The starting design is a nanobody modelled with all three CDRs against a strand-rich face of a Streptomyces GNAT family N-acetyltransferase.

Target: MRALMVGTQESRLVVVRGDSASRKSGAEPGFAVVLAYADGHPVGYAYGNRIEHGDRYWQRTAPEPAEEYTRRPAVALKEIGVRDEWRGTGTARRMHDAFLAARDESYVTLMVNPAAGDGKVHQLYQSWGYQDLGQSQPSPASPTLIVMIRSAR

Starting nanobody: QVQLQESGGGLVQAGESLRLSCAASGGTSSIFNMGWFRQAPGKEREFVASIILILGKTYAMDFVKGRFTISRDNSKNTLYLQMNSLKPEDTAVYYCAARAPVEVDGDYYLKPYWGQGTQVTVSS

The predicted pose of the binder on its target:
């Protein structure tokens, strides 16, 4: 029996695996993007790729991450976002969960600017089960980012 | 299906500026990203800059950083490339590109769409 959704509008998610045409936005190993649509219009996206043991991602993380997190490939969530009118709707969490679905990496990792949203973005990832793993600073003039990690489950 | 038409190319002298436009039509609501590529005589097509339309995140190659700016009209469907401090090595045909998801055998992939190109010639 199919339940009727009454009085609720949800975005439709499309999971897109790699592409054959461009190396600049989708060529990384294990690349995927989740697209969210409402009424045929895109309202959000999330993307990332697999990072291997020894990847520069780990090399730039301080302190050095425990081997438990790095000895096997992990998935890095590189960007996630929704249009302003879709904030607080649960759409970002649905995209995050869809990005992880059907993947076999044990861990997912991301980087967050601790000042983003006056700290609320970092708190949001904590509420999704992420924990701080370390910090990364791409250059001396750049803000220090918090590297976070979670079971990919 | 997505259709792209570039305009704004031409002949300019080194140091001058030029703005390219790309008008998109046909199924544009599904476009994930758009961008600019270029192809100089005797060379392979190379990536210049792109934008993810949903949140406006931009990317550009180092060889154009600080000189070229990609943007789009918020009324939608038009992509721009502002090219400043042009050099003779920027001479090329410039192509607009877009990517949108298509389904093949139950899986989704990004499919590229290309414009016809606009010539930019920079004399010394």
């Amino acid at each position: 029996m199919r339940a009727l959704m009454v009085g609720t509008q949800e975005s439709r998610l499309v999971v897109v695996r790699g592409d054959s045409a461009s190396r600049k936005s989708g060529a990384e190993p294990g690349f995927a993007v989740v697209l969210a649509y409402a009424d045929g219009h895109p309202v959000g996206y999330a993307y990332g790729n697999r990072i291997e043991h020894g990847d520069r991602y780990w090399q730039r993380t301080a302190p050095e991450p425990a081997e438990e997190y790095t000895r096997r490939p992990a998935v890095a969530l590189k960007e996630i976002g929704v249009r302003d009118e879709w904030r607080g709707t649960g759409t970002a969490r649905r995209m995050h969960d869809a990005f992880l679905a059907a993947r076999d990496e044990s861990y997912v990792t991301l980087m967050v600017n601790p000042a983003a949203g006056d700290g609320k973005v970092h708190q949001l990832y904590q509420s999704w089960g992420y924990q701080d793993l370390g910090q990364s600073q791409p250059s001396p003039a750049s803000p220090t980012l918090i590297v976070m990690i979670r079971s990919a489950r | 299906q997505v259709q792209l038409q570039e305009s704004g190319g031409g002949l300019v002298q080194a140091g001058e500026s030029l703005r390219l436009s790309c008008a998109a039509s046909g199924g544009t609501s599904s476009i994930f990203n758009m961008g600019w590529f270029r192809q100089a005589p005797g060379k392979e097509r190379e990536f210049v800059a792109s934008i993810i339309l949903i949140l406006g995140k931009t990317y550009a190659m180092d060889f154009v950083k600080g000189r070229f700016t990609i943007s789009r009209d918020n009324s939608k469907n038009t992509l721009y490339l502002q090219m400043n401090s042009l050099k003779p090595e920027d001479t090329a045909v410039y192509y607009c590109a877009a990517r949108a998801p298509v389904e093949v055998d139950g899986d989704y992939y990004l499919k590229p769409y290309w414009g016809q190109g606009t010539q930019v010639t920079v004399s010394s």

In CDR1, S30 makes a backbone hydrogen bond to target Y37, and F32 rests on target V33, L35 and Y45. In CDR2, I52, I54 and L55 gather around target Y45, while K57 pairs with target E79 and Y59 hydrogen-bonds to target Y47. In CDR3, R99 pairs with target D19, P101 meets target L35, and Y108 and L110 cover target V16.

Numbering is sequential along each chain, not an antibody scheme. Every structure and binding effect here comes from computation, not experiment.

## Round 1: S30R/L55V

Binder S30 bonds to target Y37, and L55 lies against target Y45, G81 and R83. S30R/L55V seems to diminish predicted affinity. No reliable pose emerges to explain why, though valine may be too short to fill leucine's place.

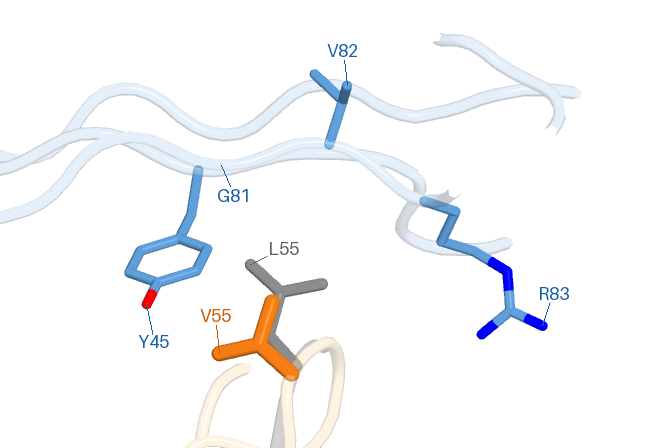
L55V near target Y45, G81 and R83, with the old side chain gray, the new one orange and target residues blue. Only one of the repeated predictions is pictured each time, with dashes for its possible hydrogen bonds; only those that persist from model to model count as bonds in the text.

## Round 2: L55V/P101I

L55V returns, paired with a change to CDR3's P101, which touches target L35. The thing to know about this pair is that it weakens the predicted interaction. Placement is again uncertain. Both losses share L55V, which casts suspicion on it, but removing proline could also loosen CDR3.

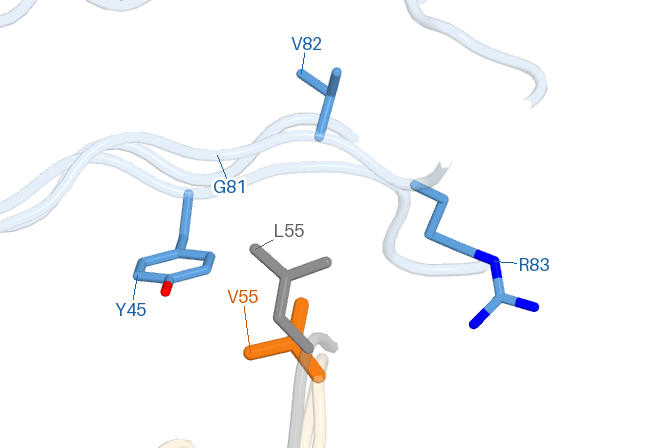
L55V beside target Y45, G81, V82 and R83.

## Round 3: N33D/G35D

Neither of these CDR1 residues has a lasting target contact. Against the target, the N33D/G35D form is predicted to perform better than the start, and it becomes the working design.

Both aspartates form salt bridges with R23, in a target loop. Binder R99 also moves against R23, so the acids probably both grip that arginine and offset the repulsion between two positive side chains.

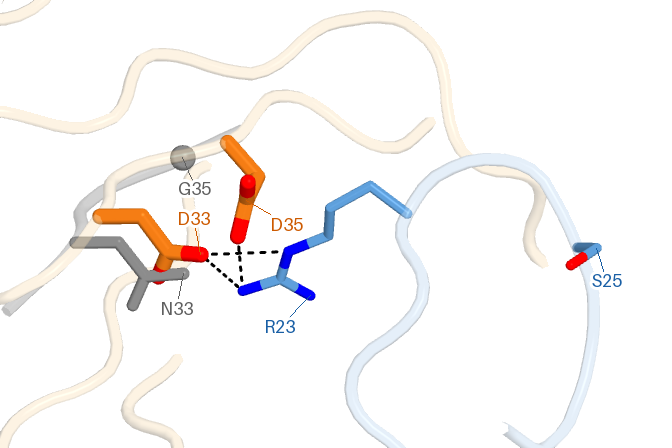
N33D/G35D with target R23 and S25.

## Round 4: I54V/Y108S

Binder I54 spans target P42 through Y45 and reaches R83. Y108 covers target V14 and V16 and shares a backbone hydrogen bond with target R17. I54V/Y108S on the target: probable improvement in the model, so both mutations stay.

V54 keeps P42 and V43, S108 only grazes target V14 through V16, and binder S29 gains target H41. The lost contacts don't explain a gain, though less bulk may let the loops settle more comfortably.

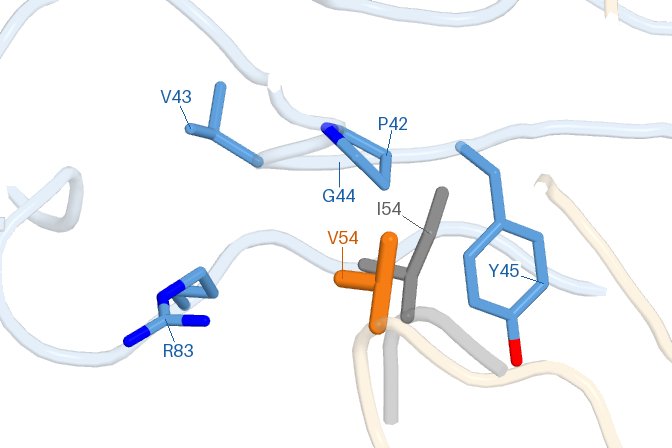
I54V beside target P42, V43, G44, Y45 and R83.

## Round 5: D33G/Y109N

Binder D33 pairs with target R23, while Y109 in CDR3 just brushes target V16. For predicted binding, D33G/Y109N is detrimental.

N109 adds a hydrogen bond to target S20, but G33 holds nothing, and binder D35 lets go of R23 too. Losing the charge pairing likely outweighs the additions.

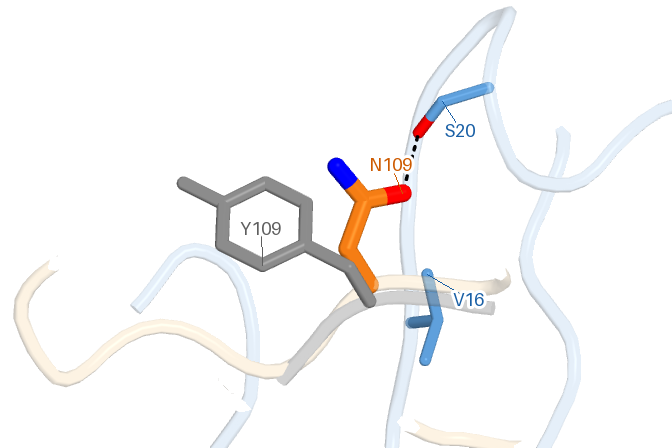
Y109N near target V16 and S20.

## Round 6: D35A/A98P

Binder D35 is salt-bridged to target R23, which CDR3's A98 lightly touches. Set against the working design, the D35A/A98P variant has far inferior computed binding.

The model cannot place it convincingly. Alanine removes a partner for R23, and proline may distort the base of CDR3, so either could be responsible.

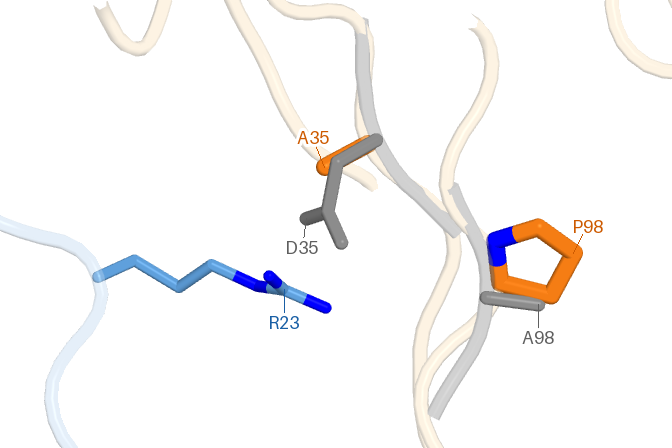
D35A/A98P at target R23, with the variant laid onto the earlier design's pose.

## Round 7: A98W/S108F

Binder A98 sits at the edge of target R23, and S108 skims target V14 through V16. A98W/S108F seems to diminish predicted affinity sharply.

There is no dependable pose, but crowding is plausible. The earlier tyrosine at 108 did allow a pose, so phenylalanine's size alone is an incomplete explanation.

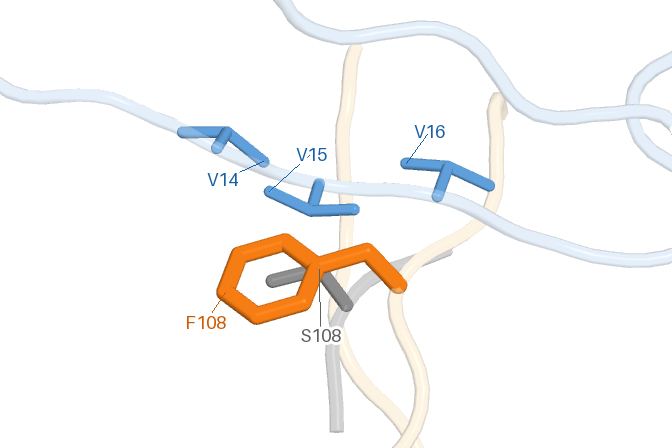
S108F near target V14, V15 and V16, overlaid on the earlier design's pose.

## Round 8: D33E/D35W

Both binder aspartates engage target R23. The thing to know about D33E/D35W is that it weakens the modelled interaction.

E33 pairs with target K24 instead, W35 leans on target S22, and binder R99 loses its bond to the target A21 backbone. A new salt bridge from binder E103 to target R12 does not compensate. Apparently, keeping a negative charge here is not enough when it no longer meets R23.

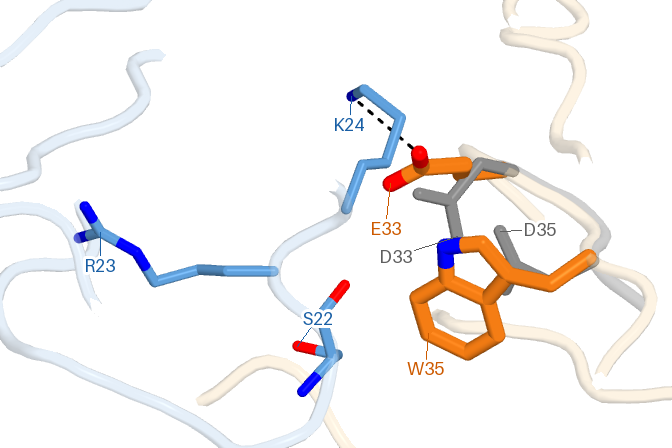
D33E/D35W among target S22, R23 and K24.

## Round 9: F32Y/S108A

In the working design, F32 contacts target L35 and Y45, and S108 has only its glancing contact. Against the target, the F32Y/S108A form is predicted to do better, and both mutations carry forward.

Y32 covers target V33 as well as L35 and Y45, while A108 stays peripheral. Binder L55 gains target V82 and R83, and E103 pairs with target R12. Fuller coverage of the strands may explain the gain, although neither mutation is tested alone.

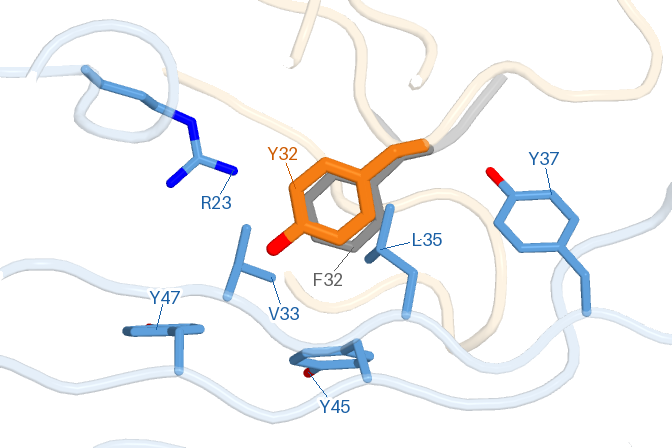
F32Y surrounded by target R23, V33, L35, Y37, Y45 and Y47.

## Round 10: S29E/Y59G

Binder S29 in CDR1 brushes target G40 through P42, and Y59 lies along target K24. S29E/Y59G on the target: probable large impairment in the model.

E29 reaches H41, but G59 hardly meets K24 and the nanobody shifts. Binder Y32 leaves target Y45, and D33 loses its R23 salt bridge. The tyrosine at 59 may be a brace that keeps those contacts aligned.

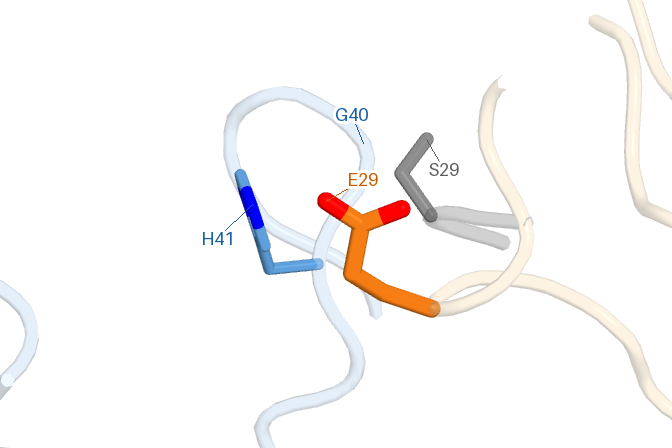
S29E next to target G40 and H41.

## Round 11: S29F/L110F

Binder S29 is marginal to the interface, while L110 nestles against target V16 and A21. For predicted binding, S29F/L110F is severely detrimental.

No trustworthy pose results. A rigid ring may not fit where leucine does, but F29 could contribute as well.

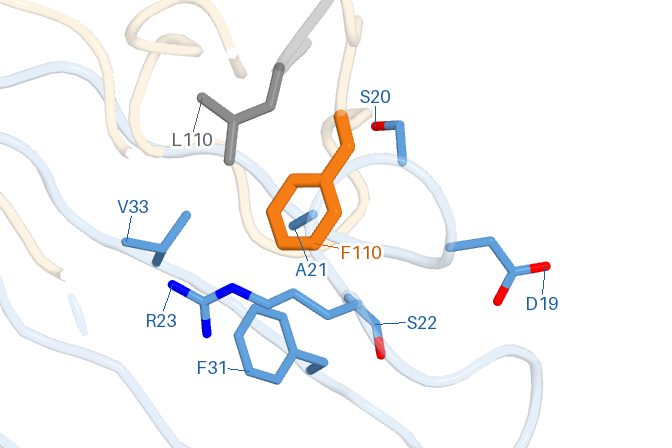
L110F near target A21, S22, R23 and V33, superimposed on the earlier design's pose.

## Round 12: S29D/D33S

Binder S29 lies by target H41, and D33 holds target R23. Compared with the working design, the S29D/D33S variant shows inferior computed binding.

D29 contacts H41, but S33 finds no steady partner, and binder D35 and S50 lose contacts with R23. As in round 5, removing the acid at 33 appears to unsettle its neighbors.

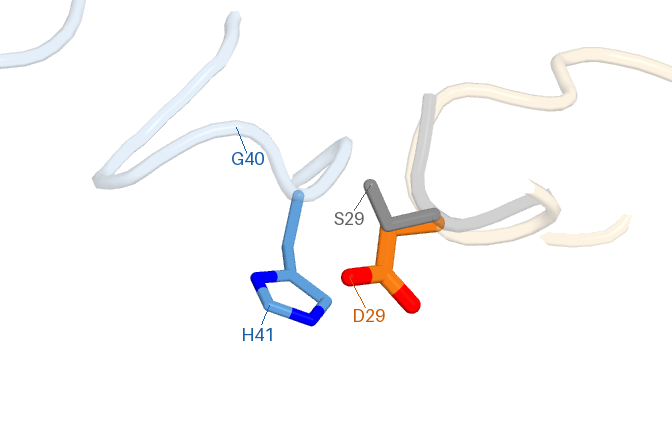
S29D beside target G40 and H41.

## Round 13: V54S/R99P

Binder V54 touches target P42, V43 and R83. R99 hydrogen-bonds to the backbone of target S20 and A21, despite sitting near the positive R23. V54S/R99P seems to cut predicted affinity heavily.

The placement is too uncertain to read. Proline would remove the charge repulsion but also those hydrogen bonds, and serine gives up a hydrophobic surface.

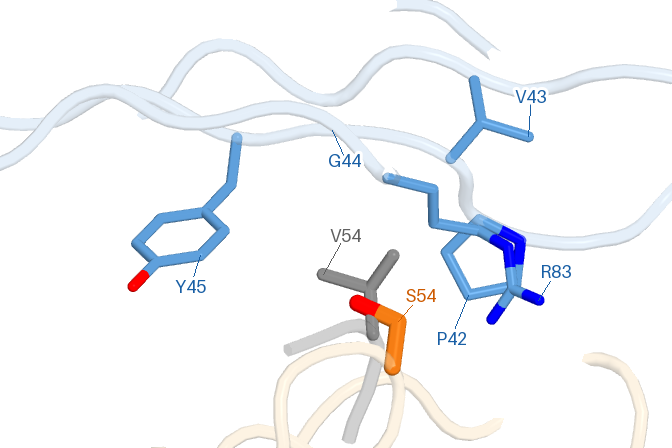
V54S near target P42, V43, Y45 and R83, laid onto the earlier design's pose.

## Round 14: Y32N/L110I

Binder Y32 covers target V33, L35 and Y45, and L110 meets target V16 and A21. The thing to know about Y32N/L110I is that it greatly weakens the predicted interaction.

N32 hydrogen-bonds to target Y37 but loses V33, I110 trades A21 for target L35, and binder L55 slips off target V82 and R83. A small amide is probably a poor substitute for a ring on this hydrophobic patch, though I110 may share the blame.

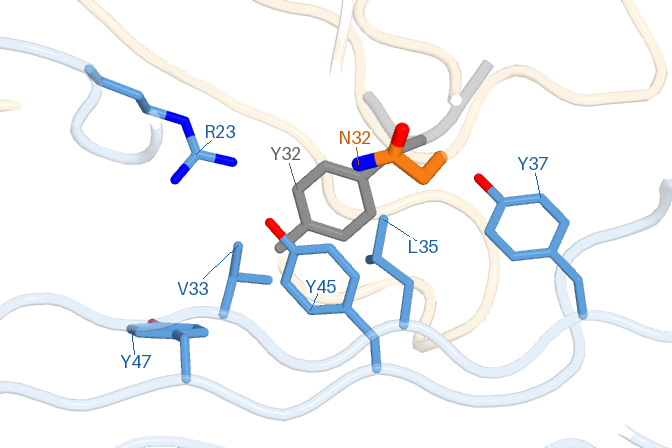
Y32N among target V33, L35, Y37 and Y45.

## Round 15: I52L/E103D

Binder I52 rests on target Y45, and E103 pairs with target R12. Against the target, the I52L/E103D form is predicted to perform far worse than the working design.

No credible pose is available. Both swaps look conservative, but leucine branches differently and aspartate has less reach, so geometry may be the problem.

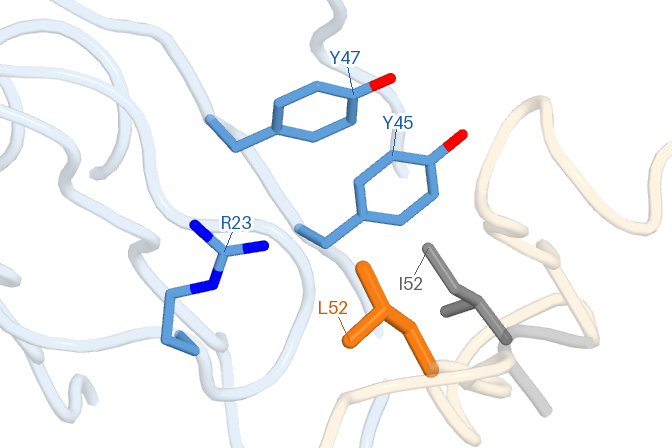
I52L near target R23, Y45 and Y47.

## What the target wants

The best design is the one from round 9, carrying F32Y/N33D/G35D/I54V/Y108A. Its predicted binding is far better than the start's, with moderate confidence in the modelled interface.

Final nanobody: QVQLQESGGGLVQAGESLRLSCAASGGTSSIYDMDWFRQAPGKEREFVASIILVLGKTYAMDFVKGRFTISRDNSKNTLYLQMNSLKPEDTAVYYCAARAPVEVDGDAYLKPYWGQGTQVTVSS

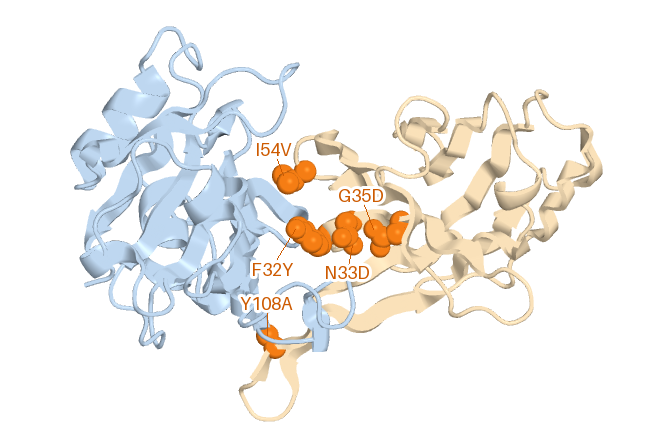
The final complex, with the target pale blue, the binder pale orange and side chains that differ from the start as orange spheres.

The predictions favor aspartates at binder 33 and 35 to hold target R23, supported by S50 and framework F47. They favor an aromatic ring at 32 over target V33, L35 and Y45, with hydrophobic I52, V54 and L55 around Y45 and its neighbors. Position 108 does well with a small side chain.

Around that core, the predictions favor keeping the binder's K57 and E103 salt bridges, the S30 and R99 hydrogen bonds, and the nonpolar contacts of Y59, P101 and L110. They disfavor losing either aspartate, shortening 55 or 59, and putting proline or bulk at the base of CDR3. Since the mutations all come in pairs, these single-position preferences remain inferences.